# Designing a minibinder for a DUF1825 domain-containing protein

The target is a DUF1825 domain-containing protein.

Target sequence: MSFFQSELVRGDIQEMIELQQFCFRSAMNFVLLNDERKLDYIDKLELLIEKQKLFHFRIKLSEDPEAKSVLESMKQGIVMLGATPDMTIEEMFDELLEKVVVMRQQLEAKG

Starting minibinder: MSEIKRIIERAERLFNEFVELAEDDFDSVIGAAAVVFGFIVIILIVYYLVELSKGKDSKEIARKFVRVLSKYDPELEEVAEELEKEEEE

Folding the sequences together gives this model.
Amino acid sequence: MSFFQSELVRGDIQEMIELQQFCFRSAMNFVLLNDERKLDYIDKLELLIEKQKLFHFRIKLSEDPEAKSVLESMKQGIVMLGATPDMTIEEMFDELLEKVVVMRQQLEAKG
Amino acid sequence: MSEIKRIIERAERLFNEFVELAEDDFDSVIGAAAVVFGFIVIILIVYYLVELSKGKDSKEIARKFVRVLSKYDPELEEVAEELEKEEEE
Repeated sequence: MSFFQSELVRGDIQEMIELQQFCFRSAMNFVLLNDERKLDYIDKLELLIEKQKLFHFRIKLSEDPEAKSVLESMKQGIVMLGATPDMTIEEMFDELLEKVVVMRQQLEAKG
Repeated sequence: MSEIKRIIERAERLFNEFVELAEDDFDSVIGAAAVVFGFIVIILIVYYLVELSKGKDSKEIARKFVRVLSKYDPELEEVAEELEKEEEE
């Protein structure tokens, strides 16, 4: 069975897609949000990153060529964004989560 | 800042196109593409929000975003060239 044909994997992808759409639509409005809504957005963004991180772990464990191709594409994307070739996808997720924590702390201190 | 806003809006449209294809005929290639694209865009969103919270110029983030998207959308190549010209200055 292909990795992407699994009912569990397809369900996870659907959940991530819904969060991605929300995060996309609200990203440009972030400056206009009040502090409560900014914190809600950051919570949703953190949840999405956590889900992507768990999904990445499942991809890493798969022997399916399509899953391996996704890993390579994710790595190439990080390199295109200016990361060093030795930065792992796990390190990118940890960096993103750290940045989200800092943003939340800054908003809570302000408020 | 209109250039960054335009780039983000184009990325949103491209992502929604992938999502619509996955919903109508969810196949492994389209699903995988949506996951990879979503991952790259979330990185850009987080870096953008961090730069915004510091009051820094977000043009560097926009350049990275357009460079990635120009791979999939030739209409963005002109925007990428303009952003690179500003960097040299």

The structures here are computed rather than measured, so every effect on binding is a prediction.

## 1. Phe37Met and Leu52Gln

In the binder's second helix, Phe37 makes no steady target contact, while Leu52 rests against target Val31. Predicted affinity is essentially unchanged, so the starting design remains the current lead. Met37 stays disengaged and Gln52 still meets Val31, suggesting that this contact tolerates a polar side chain.

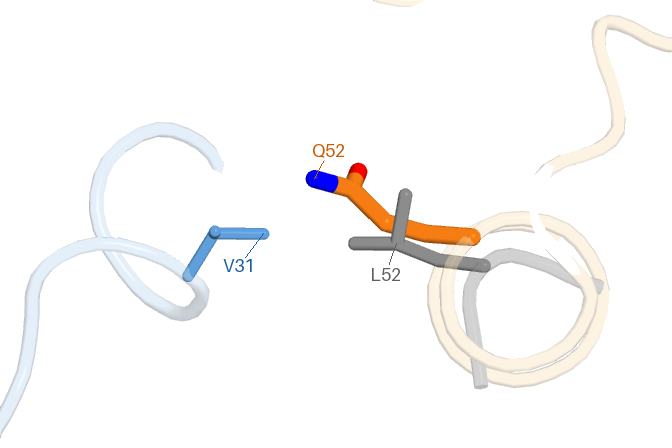
Leu52Gln beside target Val31, with the old side chain gray, the new one orange and target residues blue. The close-ups each come from a single predicted structure, whose polar contacts are dashed; the text follows the consensus of the predictions, so the two can differ.

## 2. Phe15Leu and Val68Ile

Phe15, in the first helix, lies against target Gln20, Gln21 and Phe24; Val68, in the third, touches target Leu81. The candidate matches the current lead in silico. Leu15 keeps the same partners, so the ring seems dispensable, and Ile68 also reaches target Met80 without evident benefit.

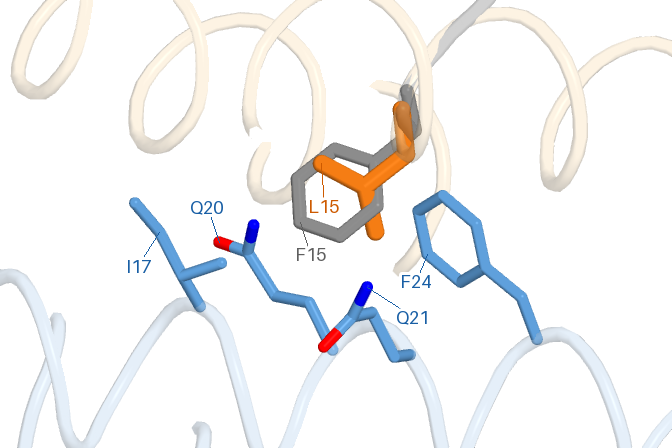
Phe15Leu with target Ile17, Gln20, Gln21 and Phe24.

## 3. Val41Trp and Lys71Phe

Val41 in the second helix contacts target Phe24, and Lys71 in the third contacts target Met80. Predicted affinity holds steady. Both aromatic replacements keep those partners and find no others, so extra bulk apparently offers little here.

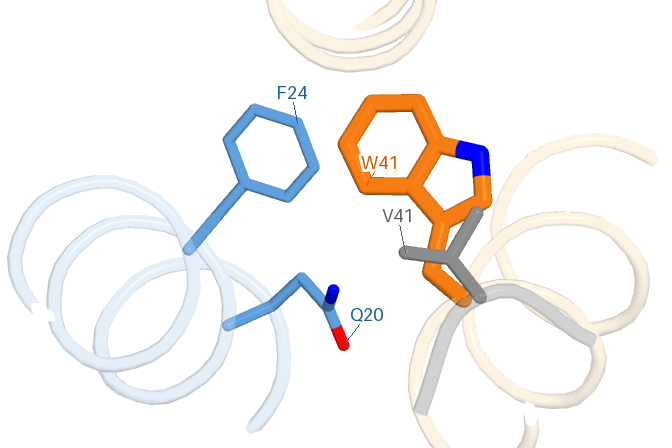
Val41Trp with target Gln20 and Phe24.

## 4. Phe39Trp and Tyr47Arg

In the second helix, Phe39 sits among target Met74, Ile78, Met92 and Phe93. Tyr47 hydrogen-bonds to target Glu95 and leans on Leu96 and Lys99. There is no appreciable change in predicted affinity. Trp39 trades Met92 for target Gln52 and Ile89, while Arg47 bonds to the target's Leu81 backbone but brings positive charge near Lys99. Gains and losses may cancel.

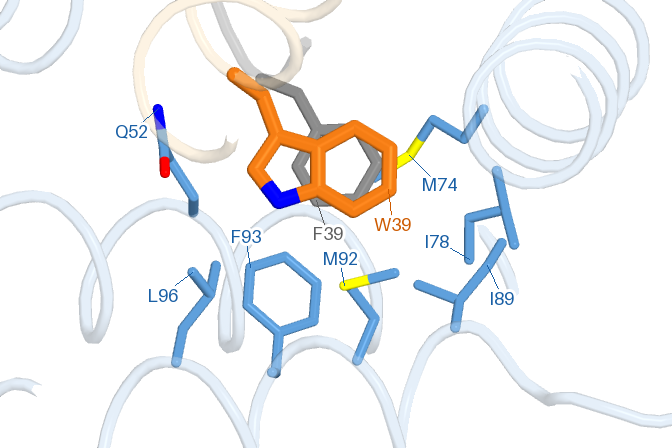
Phe39Trp amid target Gln52, Met74, Ile78, Ile89, Met92 and Phe93.

## 5. Phe15Tyr and Lys71Gln

These mutations alter the ring against target Gln20, Gln21 and Phe24 and the lysine on target Met80. Predicted affinity stays level. Tyr15 adds hydrogen bonds to Gln20 and the target's Ile17 backbone, and Gln71 retains Met80. The new bonds may merely repay the cost of taking polar groups out of water.

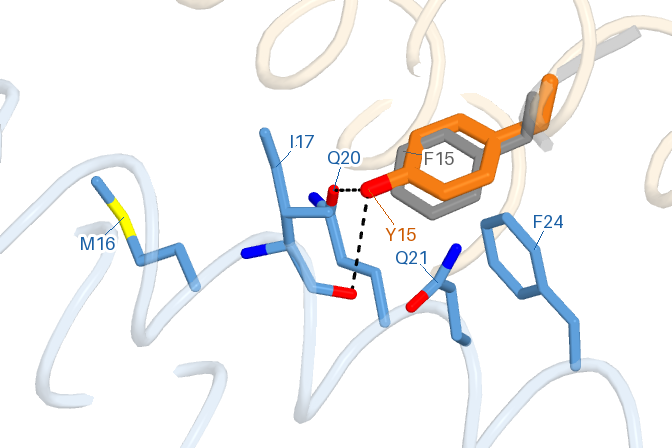
Phe15Tyr with target Ile17, Gln20, Gln21 and Phe24.

## 6. Val41Phe and Leu49Met

Val41 touches target Phe24, and Leu49, two turns along, nestles against target Phe30, Tyr41 and Met103. In silico, the candidate performs like the current lead. Both replacements preserve these contacts, as though either site accepts more than one hydrophobic shape.

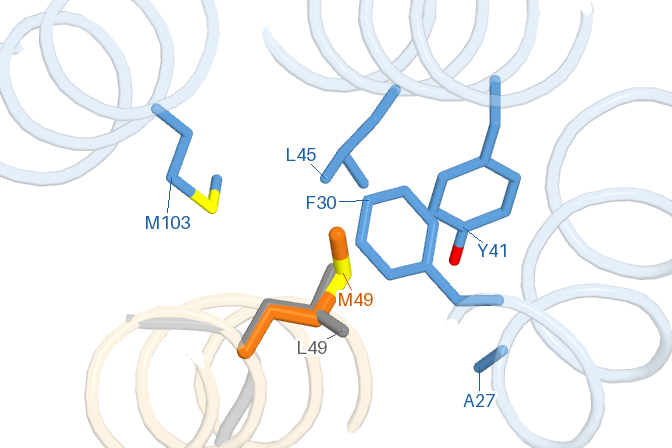
Leu49Met with target Phe30, Tyr41 and Met103.

## 7. Phe26Ile and Ile45Trp

Phe26, in the loop after the first helix, contacts target Arg10 and Ile13; Ile45, in the second helix, contacts target Phe24 and Ala27. Predicted affinity is about the same. Ile26 disengages, while Trp45 gives up Phe24, keeps Ala27 and hydrogen-bonds to target Tyr41. Either the lost packing matters little or the new interactions offset it.

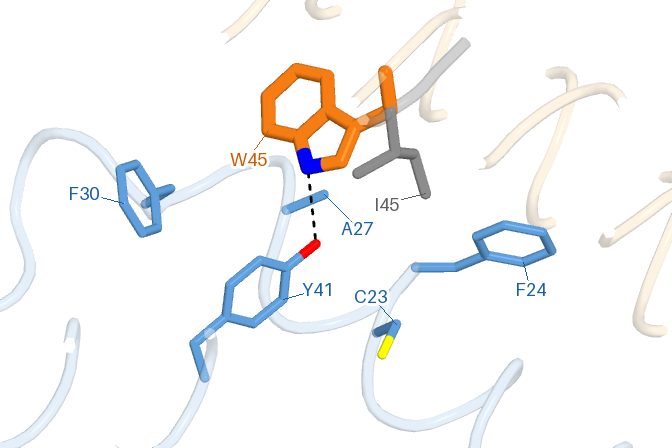
Ile45Trp with target Phe24, Ala27 and Tyr41.

## 8. Glu9Ala and Glu12Ile

On the first helix, Glu9 touches target Met28, and Glu12 lies along target Phe24 and Arg25. Removing both charges leaves predicted affinity where it was. Ala9 loses its contact and Ile12 keeps only Phe24, so neither glutamate looks essential.

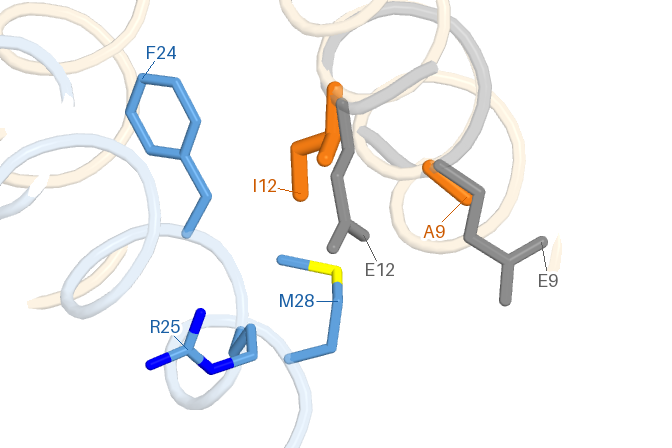
Glu9Ala and Glu12Ile with target Phe24, Arg25 and Met28.

## 9. Gly31Ala and Ile40Phe

In the second helix, Gly31 has no steady target contact and Ile40 touches only target Gly77. Predicted affinity rises, and this candidate becomes the current lead. Ala31 meets target Phe4, while Phe40 spreads across target Met74, Gly77, Ile78 and Leu81. The ring plausibly fills space left by the target's glycine, and alanine may steady the helix, but their contributions cannot be separated.

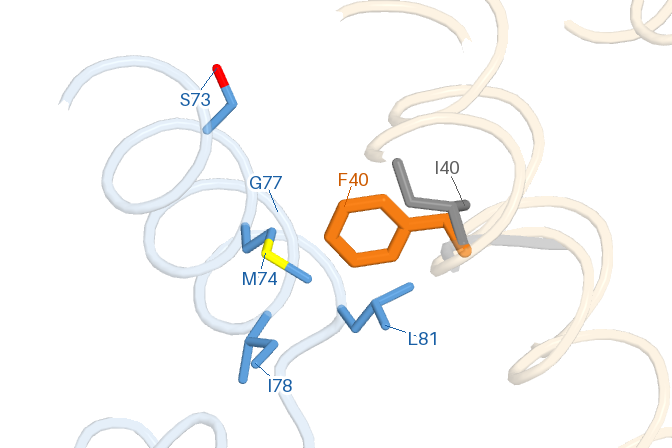
Ile40Phe with target Met74, Gly77, Ile78 and Leu81.

## 10. Phe15Leu and Val50Thr

Phe15 now contacts target Ile17 as well as Gln20, Gln21 and Phe24, and Val50 in the second helix touches target Lys99. Predicted affinity does not shift appreciably. Leu15 again stands in for the ring, while Thr50 only grazes Lys99 and target Met103, suggesting that the valine contributes little.

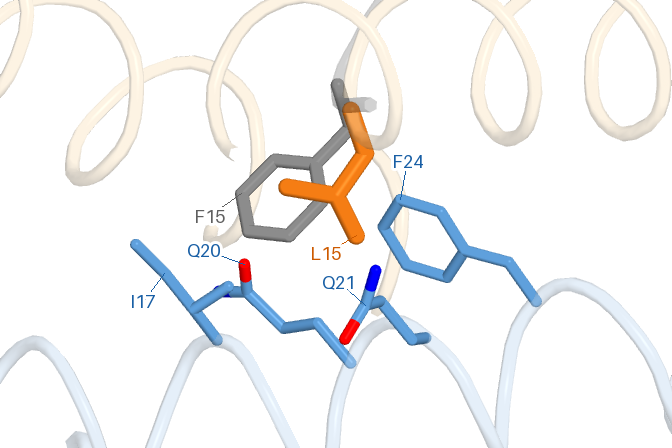
Phe15Leu with target Ile17, Gln20, Gln21 and Phe24.

## 11. Ala31Asp and Phe40Leu

Ala31 rests on target Phe4, and Phe40 covers target Met74, Gly77, Ile78 and Leu81. The candidate ties with the current lead in silico. Leu40 retains only Gly77 and Leu81, but Asp31 keeps Phe4 and forms a salt bridge with target Arg10. That charge pair may compensate, or leucine may simply be adequate.

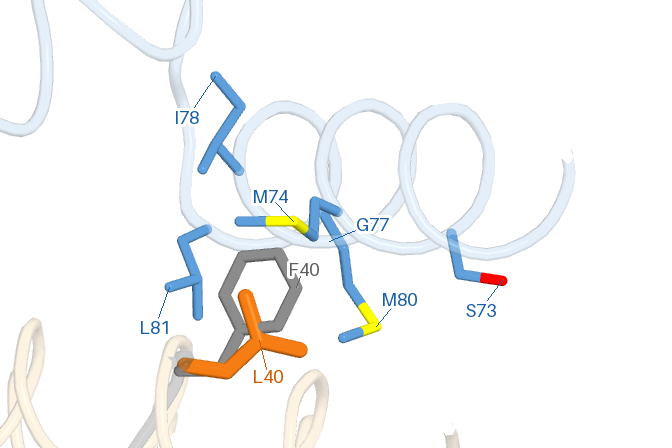
Phe40Leu with target Met74, Gly77, Ile78 and Leu81.

## 12. Glu9Lys and Phe40Pro

Glu9 touches target Met28, while Phe40 spans the patch around target Gly77. Predicted affinity decreases. Lys9 still reaches Met28, but Pro40 holds only target Leu81. Proline is the likelier cause, since it sheds packing and lacks the backbone NH needed in the middle of a helix.

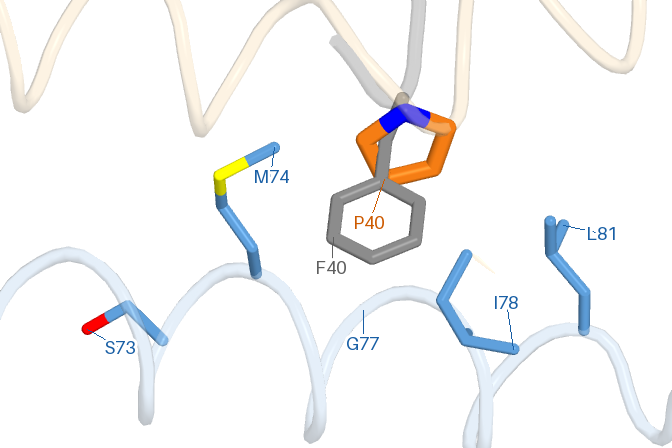
Phe40Pro with target Met74, Gly77, Ile78 and Leu81.

## 13. Val46Ala and Tyr72Arg

Val46 in the second helix fits against target Leu45, Leu96 and Lys99; Tyr72 in the third only brushes target Ser73. Predicted affinity falls sharply. The modeled complex has no reliable arrangement, so new contacts cannot be read. Alanine might leave a cavity, or losing the tyrosine might disturb the binder's own fold.

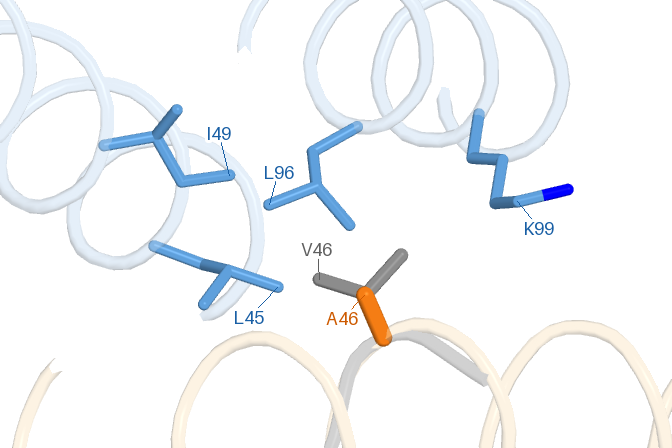
Val46Ala with target Leu45, Ile49, Leu96 and Lys99.

## 14. Ala31Lys and Phe65His

Ala31 contacts target Phe4, and Phe65 in the third helix contacts target Leu81. The candidate underperforms the current lead in silico. Lys31 leaves Phe4 for target Ile13 and Ile17 and hydrogen-bonds to Gln14, while His65 loses steady contact. Lost hydrophobic packing could explain this, as could positive charge where aspartate paired with target Arg10.

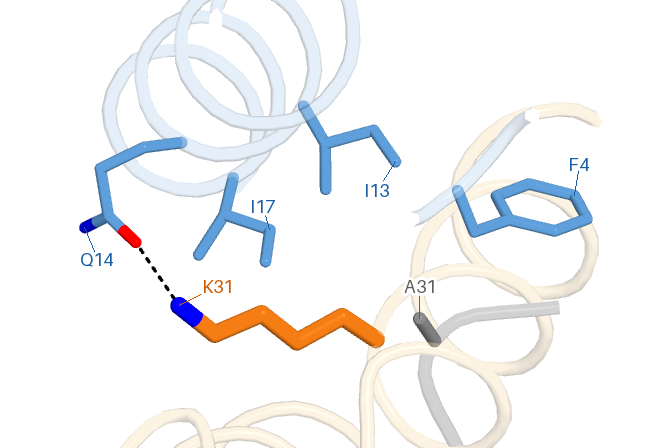
Ala31Lys with target Phe4, Ile13, Gln14 and Ile17.

## 15. Phe15Asn and Val29Leu

Phe15 lies against target Ile17, Gln20, Gln21 and Phe24, and Val29, early in the second helix, skims target Glu66. Predicted affinity is much higher, making this the current lead. Asn15 hydrogen-bonds to Gln20 and the Ile17 backbone while keeping Phe24; Leu29 has no steady target contact.

Tyrosine made similar bonds without a gain, so bonding alone is an incomplete explanation. The smaller asparagine may let the helix settle better, or Leu29 may help the binder's fold.

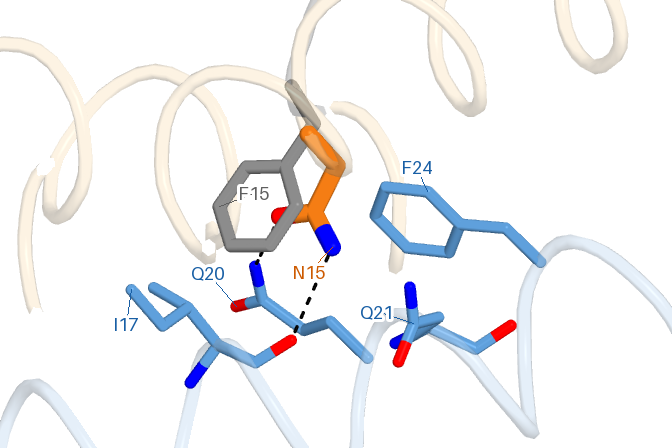
Phe15Asn with target Ile17, Gln20, Gln21 and Phe24.

## 16. Ile8Thr and Lys71Arg

Ile8 in the first helix sits on target Phe24 and Met28, and Lys71 touches target Met80. Predicted affinity is much lower. Thr8 scarcely reaches either partner, whereas Arg71 keeps Met80 and adds a hydrogen bond to target Gln76. Because earlier changes at 71 were tolerated, the lost hydrophobic contact at 8 is the stronger suspect.

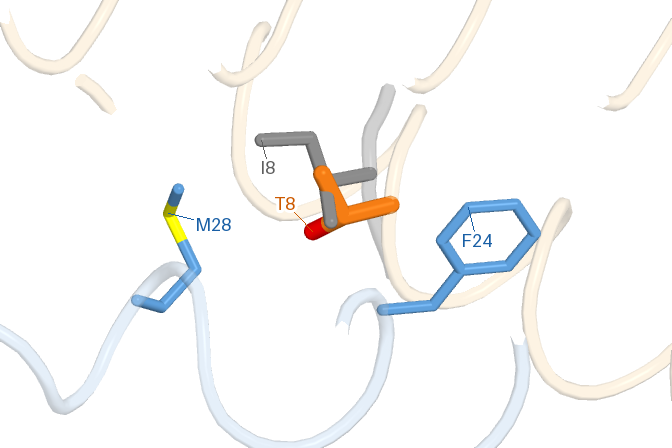
Ile8Thr with target Phe24 and Met28.

## 17. Phe40Tyr and Ser53Ile

Phe40 covers target Met74, Gly77, Ile78 and Leu81, while Ser53, late in the same helix, grazes target Gln106. A large decrease in predicted affinity follows. Tyr40 hydrogen-bonds to the target's Ser73 backbone but keeps only Gly77 of the old partners; Ile53 meets target Phe30 and Met103. The hydroxyl may pull the ring off its greasy patch, though the bulkier Ile53 could also disturb the fit.

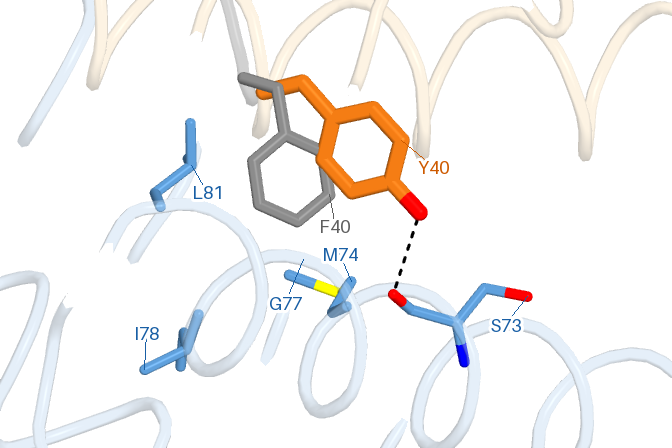
Phe40Tyr with target Ser73, Met74, Gly77, Ile78 and Leu81.

## 18. Lys5Ile and Ile42Thr

Lys5 in the first helix touches target Met28, and Ile42 in the second contacts target Phe24, Leu45, Leu48 and Ile49. This candidate outperforms the current lead in silico and replaces it. Ile5 offers Met28 a fully nonpolar partner, while Thr42 keeps Leu48 and hydrogen-bonds to target Gln52. Satisfying that glutamine amid hydrophobic residues may outweigh the lost packing, although either mutation could drive the gain.

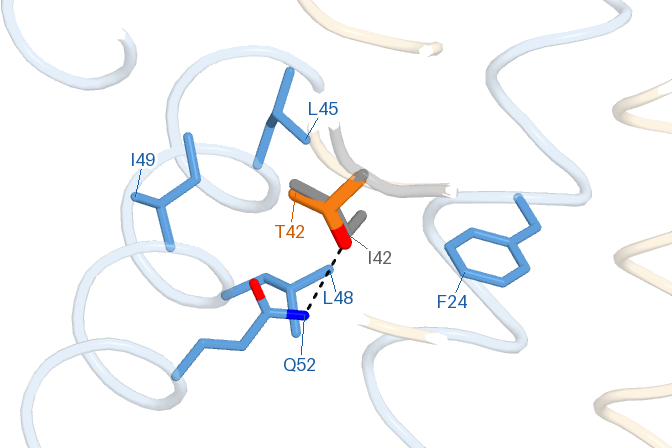
Ile42Thr with target Phe24, Leu45, Leu48, Ile49 and Gln52.

## 19. Ser28Pro and Val41Ile

Ser28, at the start of the second helix, lightly touches target Ser2, Phe4, Gln5, Arg10 and Glu66; Val41 contacts target Phe24. Predicted affinity falls. Pro28 rests on Gln5 and Ile41 keeps Phe24, but the binder's Phe26 backbone loses its hydrogen bond to Arg10. Since larger residues were tolerated at 41, proline reshaping the adjoining loop seems more likely responsible.

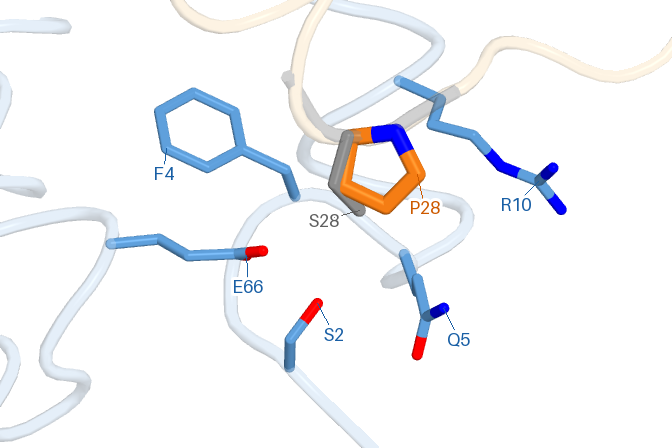
Ser28Pro with target Ser2, Phe4, Gln5, Arg10 and Glu66.

## What this target wants from a binder

Candidate 18 is the best design, carrying Lys5Ile, Phe15Asn, Val29Leu, Gly31Ala, Ile40Phe and Ile42Thr. Its modeled interface is confident, and its predicted affinity is much higher than that of the starting design.

Final sequence: MSEIIRIIERAERLNNEFVELAEDDFDSLIAAAAVVFGFFVTILIVYYLVELSKGKDSKEIARKFVRVLSKYDPELEEVAEELEKEEEE

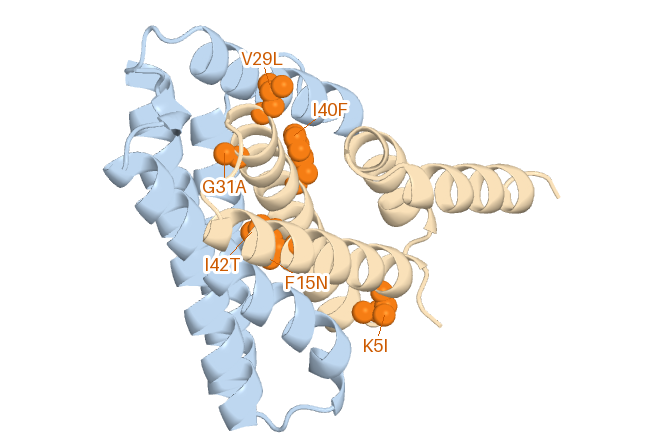
The final complex, with the target pale blue, the binder pale orange and side chains that differ from the start as orange spheres.

The predictions favor a largely hydrophobic second helix in the binder: Phe39 against target Met74, Ile78, Met92 and Phe93, Phe40 over target Gly77, and Val46 against target Leu45 and Leu96. Around these, binder Ile5 and Ile8 cover target Met28, Ile8 also meets Phe24, and Ala31 touches target Phe4.

Small polar side chains are favored where the target offers a glutamine, with binder Asn15 bonding to Gln20 and Thr42 to Gln52. Leu29 accompanies the largest predicted gain, though its role is unclear. Extra bulk at binder positions 39, 41, 45 and 71 shows no predicted benefit.

Because mutations came in pairs, the cautions are provisional. The predictions argue against proline at binder position 28 or 40, tyrosine at 40, lysine at 31, and shrinking Ile8 or Val46, and they give reason to leave Ser53, Phe65 and Tyr72 alone. Above all, they favor preserving hydrophobic packing and placing hydrogen bonds selectively, since an added bond does not by itself raise predicted affinity.